Biochemist: The target is bacterial S-adenosylmethionine decarboxylase proenzyme: MNRDPLFECEIKLGTHIIVDAWGCPQNLLNDKETIAYITREAVRVSGATLINLCVHRFSPHGITATATLAESHLAIHTWPEHGYLGMDLFFCGAGAPDWAAKYVILTSEASTIEIRELSRGMLPIR

The starting minibinder is: GIETMNIEDRMRMMDEVSDQLKPGETKRIVAKTIGGKNYLFDFIRIDKDENVIIIKVVTDEEAEALQ

Structural biologist: Every structure here, and every verdict on binding, comes from a computer prediction of the interface rather than a measurement.

Biochemist: What does the change I54L do, in the binder's third strand?

Structural biologist: The modelled interface holds steady. I54 only grazes the target's I113 and E114, whereas leucine rests against E114. That small gain makes no evident difference, and the starting design remains the parent, the best so far against which each variant is compared.

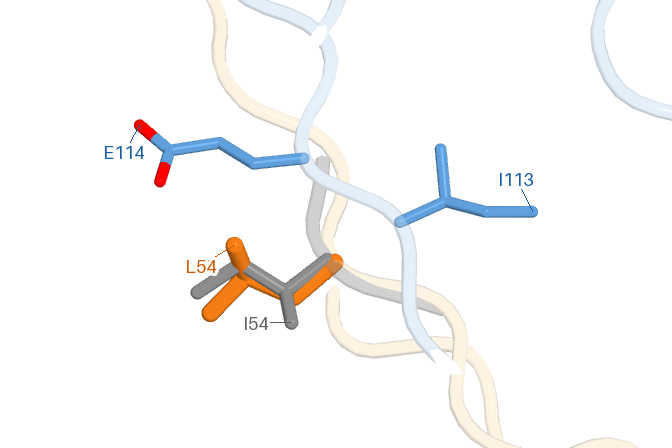
I54L beside target I113 and E114, with the old side chain gray, the new one orange and target residues blue. Throughout, dashed lines are the polar contacts of just the one model drawn; some don't hold up in repeat predictions, and the text doesn't count them.

Biochemist: And K56N, further along that strand?

Structural biologist: There is no real shift in the modelled interface. The lysine just brushes the target's S111 and T112, and asparagine forms a hydrogen bond to T112. An added polar contact need not pay, perhaps because water serves these groups equally well. The parent stays.

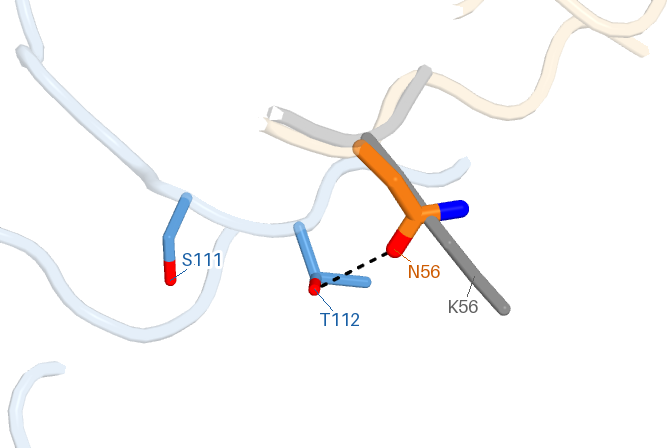
K56N with target S111 and T112.

Biochemist: What about M14L in the first helix, K48H in a loop and E50L in the third strand?

Structural biologist: The modelled interface deteriorates, so they are dropped. L14 still meets the target's K102, but H48 gives up the salt bridge to target E10. L50 keeps contact with target L118 while losing both the packing and the salt bridge with R116. The lost charge pairs are plausible causes, though this variant cannot separate them.

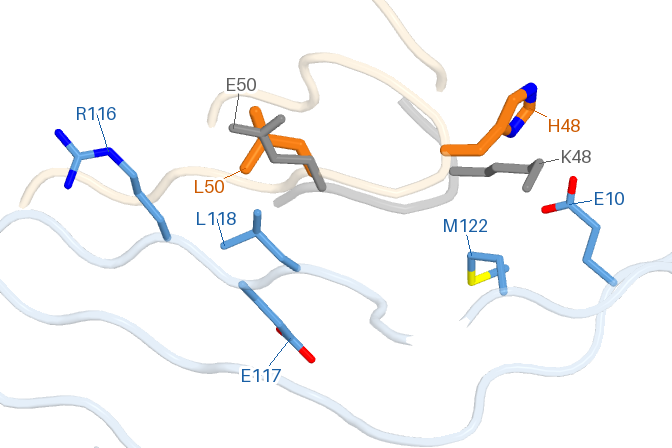
E50L and K48H with target E10, R116, E117, L118 and M122.

Biochemist: How does a ring fare at position 56, with K56Y?

Structural biologist: It makes the modelled interface deteriorate. Tyrosine lies against the target's T112, which lysine hardly reaches, so the contacts don't explain the setback. The parent keeps K56.

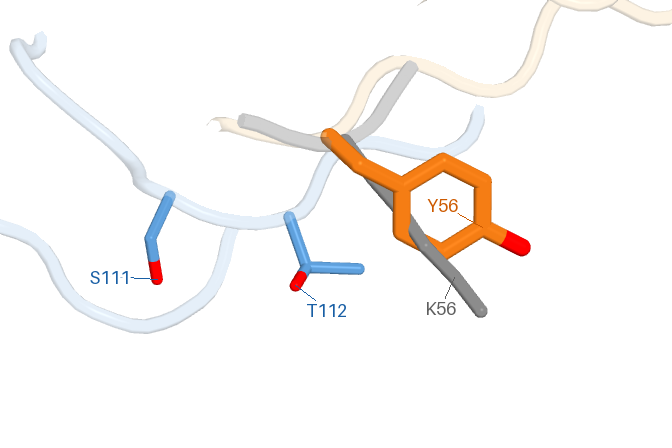
K56Y beside target S111 and T112.

Biochemist: Next come M11T in the first helix, with V52L and I55S in the third strand.

Structural biologist: The modelled interface deteriorates sharply, and none is kept. M11 lies across the target's helical residues W99, K102 and L106, but the shorter threonine misses L106. L52 retains target R116 and loses E114. S55 preserves the backbone hydrogen bond to target I113 without isoleucine's side-chain packing. Thinner nonpolar contact at several places probably adds up.

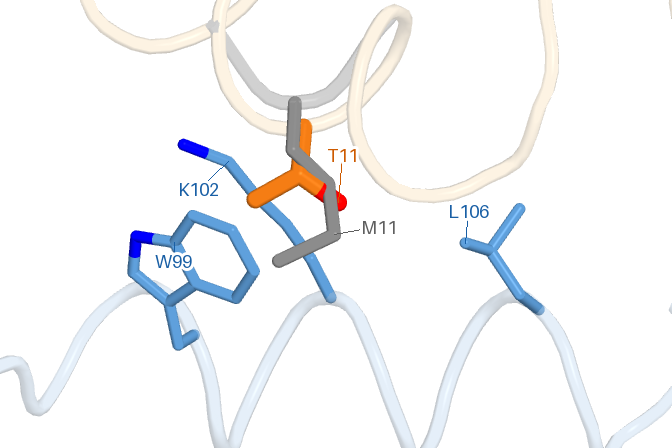
M11T with target W99, K102 and L106.

Biochemist: What happens with D15H in the first helix, D49K in the loop and I54W?

Structural biologist: A large deterioration of the modelled interface, with no reliable placement of the binder. In the parent, which stands, D15 forms a salt bridge with the target's K102 despite sitting near the acidic D98, and D49 bonds to the backbone of target S119. Losing that bridge or adding tryptophan's bulk could matter, but there are no trustworthy new contacts to read.

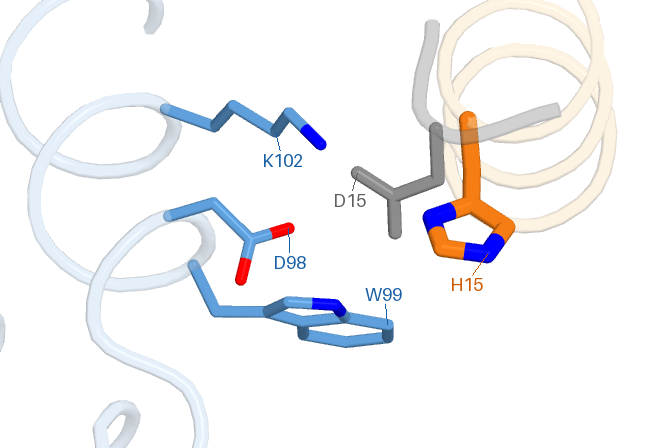
D15H near target D98, W99 and K102, with the variant laid onto the parent's pose.

Biochemist: And E50I alone?

Structural biologist: The modelled interface deteriorates. Glutamate lies along the target's R116 and L118 and pairs with the arginine's charge, whereas isoleucine only skims E117 and L118. The binder's V52 loses its contact with R116 too. This suggests that a long acidic side chain suits the spot, and E50 stays.

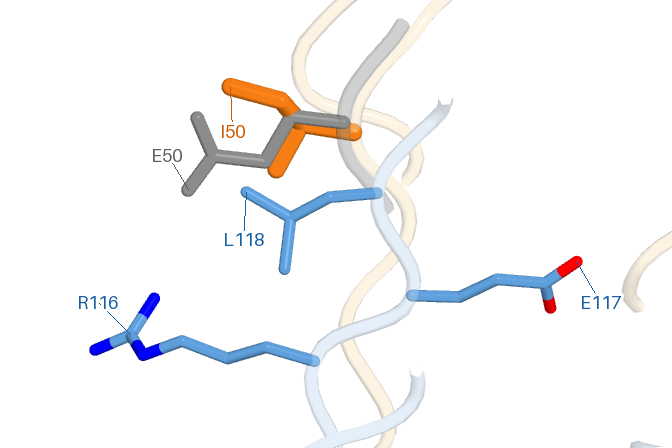
E50I with target R116, E117 and L118.

Biochemist: How about D49V, N51A and I54M together?

Structural biologist: They leave the modelled interface much as it is and are not adopted. V49 removes a negative charge near the target's E10, keeping the backbone bond to S119 and the contacts with S119 and M122. A51 retains the backbone bond to target E117, and M54 is as marginal as isoleucine. Main-chain bonds can survive quite different side chains, which may explain the tolerance.

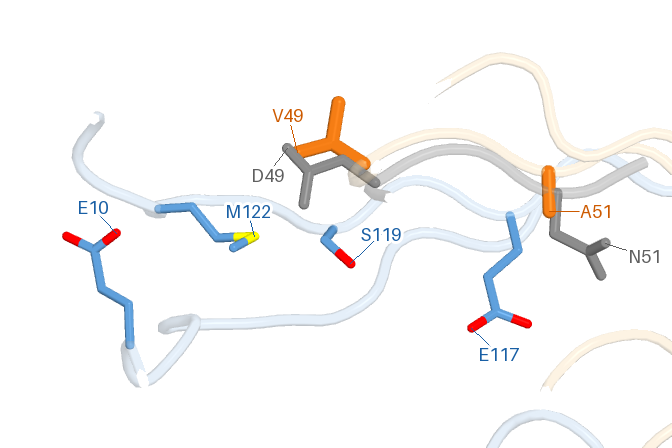
D49V and N51A with target E10, E117, S119 and M122.

Biochemist: What comes of M14W, D15L and V52Q?

Structural biologist: The modelled interface deteriorates severely, and the binder's position becomes uncertain. In the parent, M14 and D15 both engage the target's K102, while V52 sits against E114 and R116. Leucine cannot make a salt bridge and tryptophan may crowd the helix contact, but no single change can be blamed. All are discarded.

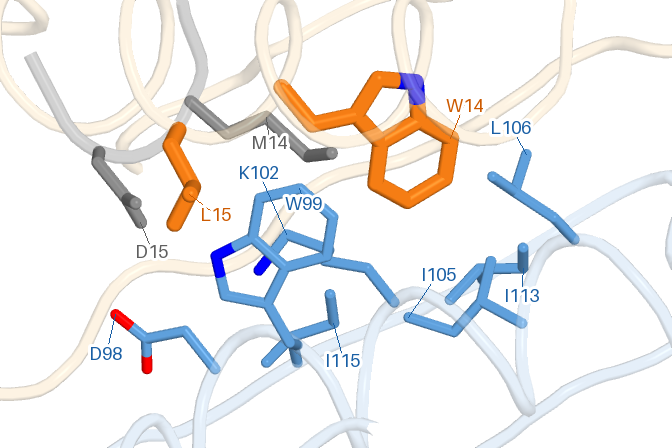
D15L and M14W with target residues including D98, W99, K102 and L106.

Biochemist: And proline in the loop, D49P?

Structural biologist: Here the modelled interface deteriorates drastically, leaving no dependable pose, so the parent stands. D49 makes a backbone hydrogen bond with the target's S119, as valine does in its place. Proline lacks an amide hydrogen and restricts the chain's shape, so it probably disrupts that pairing.

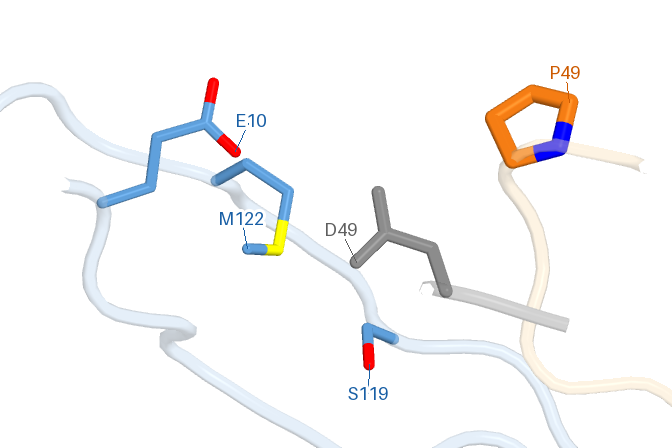
D49P near target E10, S119 and M122, with the variant laid onto the parent's pose.

Biochemist: What about E50D, N51R and K56H, all in the third strand?

Structural biologist: The modelled interface deteriorates greatly. R51 adds a salt bridge to the target's E117, and H56 touches and hydrogen-bonds to T112. But the shorter D50 loses target R116, keeping L118 and bonding to the backbone of S119, while the binder's D49 loses its own backbone bond there. The gains apparently cannot offset these losses, and nothing carries forward.

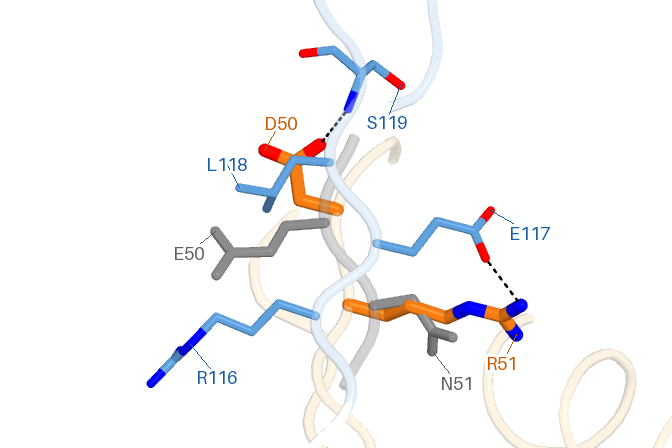
E50D and N51R with target R116, E117, L118 and S119.

Biochemist: What does R10M do in the binder's first helix?

Structural biologist: The modelled interface improves, and this variant becomes the parent. Arginine only grazes the target's L106, and methionine has no consistent target contact, though the binder's K56 now settles against target T112. The contacts offer no clear explanation, so the effect may be indirect.

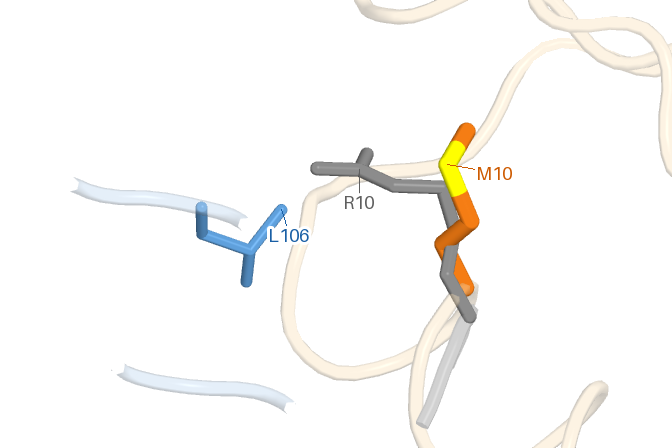
R10M beside target L106.

Biochemist: On that parent, how does N51K fare?

Structural biologist: The modelled interface is essentially unchanged. Lysine keeps the backbone bond to the target's E117 and also lies against that residue, without forming a salt bridge. The main chain seems to be what counts here, and N51 stays.

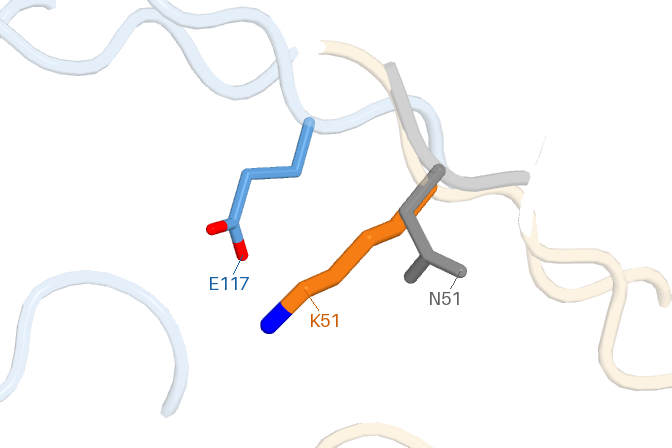
N51K with target E117.

Biochemist: And M11V and M14Q, with V57I in the third strand?

Structural biologist: Together they make the modelled interface deteriorate, so they are set aside. V11 still meets the target's W99 and K102, but loses L106 and the hydrogen bond that M11's backbone makes to K102 in this parent. Q14 and I57 keep their partners, target K102 and S111. Losing L106 echoes the threonine variant, although neither isolates position 11.

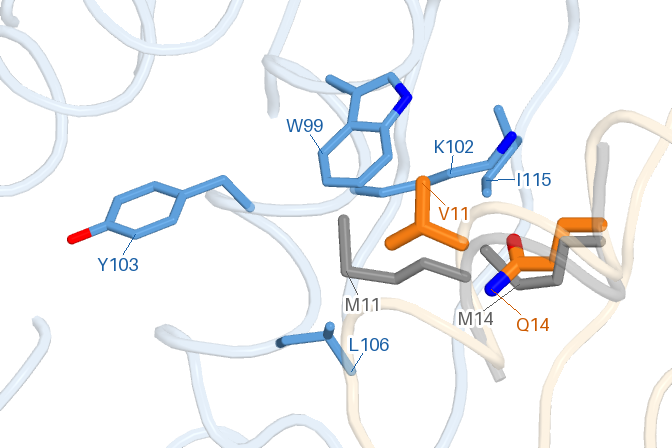
M11V and M14Q with target W99, K102, Y103, L106 and I115.

Biochemist: What about V57L by itself?

Structural biologist: The modelled interface deteriorates, and valine stays. Leucine keeps both the backbone bond and the packing with the target's S111, and the binder's M10 even gains contact with target L106. The contacts don't account for the result, though valine's greater preference for strands might contribute.

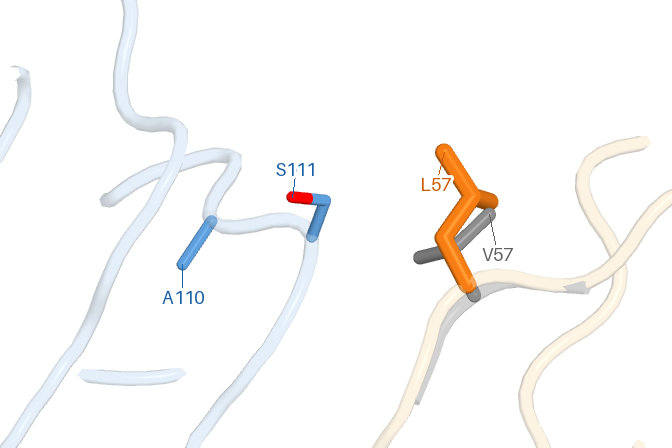
V57L beside target A110 and S111.

Biochemist: And I53T, in the middle of that strand?

Structural biologist: It makes no appreciable difference to the modelled interface. Threonine, like isoleucine, bonds to the backbone of the target's I115 and rests against that residue. Both branch at the beta carbon, which may make them interchangeable here. The parent is retained.

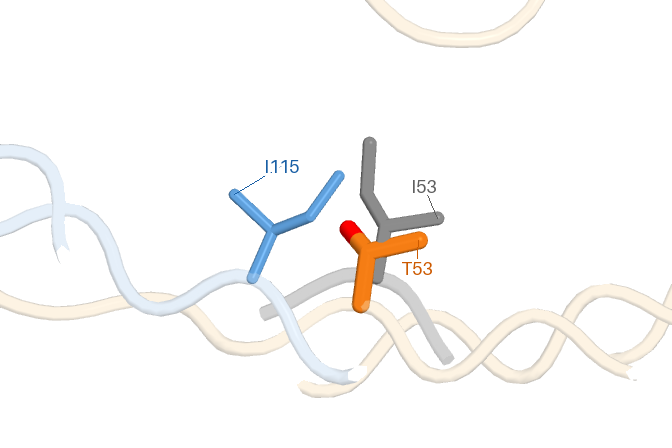
I53T with target I115.

Biochemist: What does an amide do at position 50, with E50N?

Structural biologist: The modelled interface deteriorates, so E50 remains. Asparagine touches the target's L118 but loses R116, salt bridge included. Leucine, isoleucine and aspartate also lose that partner, which suggests that both glutamate's charge and its reach matter.

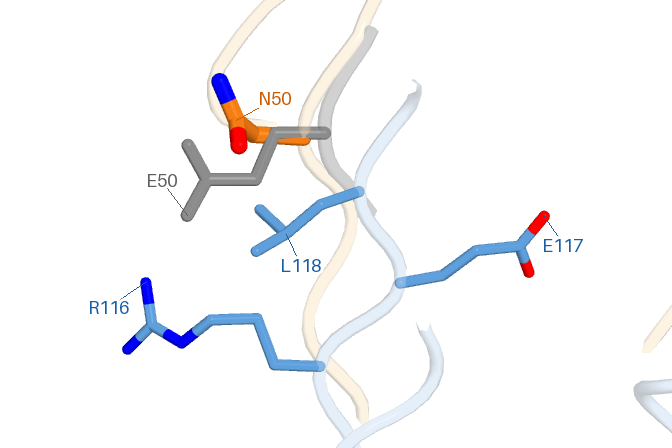
E50N with target R116, E117 and L118.

Biochemist: How about E8I in the first helix, together with D49N and I53T?

Structural biologist: The modelled interface improves, and all three pass into the new parent. E8 has no lasting target contact, whereas isoleucine leans on the target's W99. N49 keeps the backbone bond to target S119 while removing the like charge near E10, and T53 still holds target I115. Elsewhere, the binder's Y39 gains target L106 and K56 loses T112. Since I53T alone is neutral, the new nonpolar contact and the eased repulsion are likelier contributors, but neither is isolated.

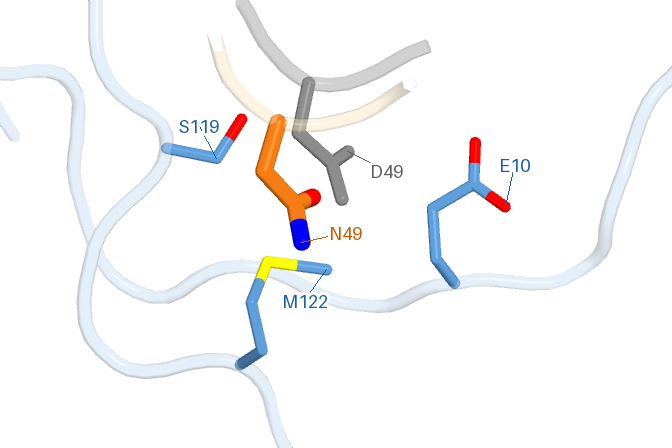
D49N with target E10, S119 and M122.

Biochemist: What happens with M11I and I54L?

Structural biologist: The modelled interface improves, and both are carried forward. I11 keeps the target's W99, K102 and L106 and adds Y103, fitting that largely nonpolar patch more fully. L54 rests on target E114, which isoleucine only brushes, and the binder's N49 picks up target M122. I54L is neutral on the starting design, which points toward M11I, though the parent differs and the two may cooperate.

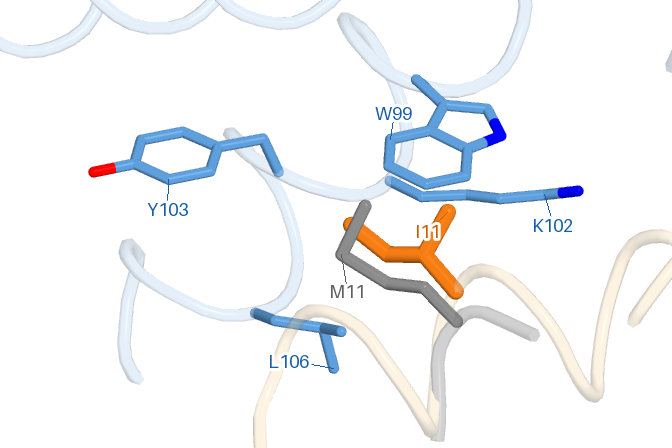
M11I with target W99, K102, Y103 and L106.

Biochemist: Which design comes out best overall?

Structural biologist: That last variant, carrying E8I, R10M, M11I, D49N, I53T and I54L. Its modelled interface is confidently predicted and far better than the starting one. Its sequence is: GIETMNIIDMIRMMDEVSDQLKPGETKRIVAKTIGGKNYLFDFIRIDKNENVTLIKVVTDEEAEALQ

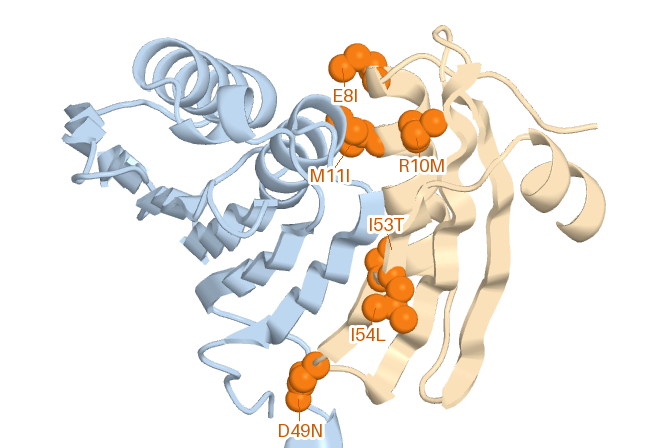
The whole final complex, with the target pale blue, the binder pale orange and side chains that differ from the start as orange spheres.

Biochemist: So what does this target want from a binder?

Structural biologist: The predictions favor a strand paired with the target's S111 to S119, plus a helix covering its W99, K102, Y103 and L106. Binder positions 49, 51, 53, 55 and 57 supply the backbone bonds. Positions 49 and 51 accept varied side chains, and the best design has neutral asparagine at both. Beta-branched residues suit 53, 55 and 57, with valine preferred at 57. Position 50 wants glutamate for target R116, supported by V52, while L54 meets target E114.

Against the target's helix, the predictions favor nonpolar side chains at binder positions 7, 8, 10, 11 and 14, with isoleucine at 11 spanning the patch. The binder's Y39 helps cover target L106, and D15 pairs with target K102. They disfavor proline at 49, replacing E50, tyrosine at 56 and leucine at 57. Less certainly, since these changes come only in combinations, they argue against small side chains at 11 or 55 and against giving up the charge of D15.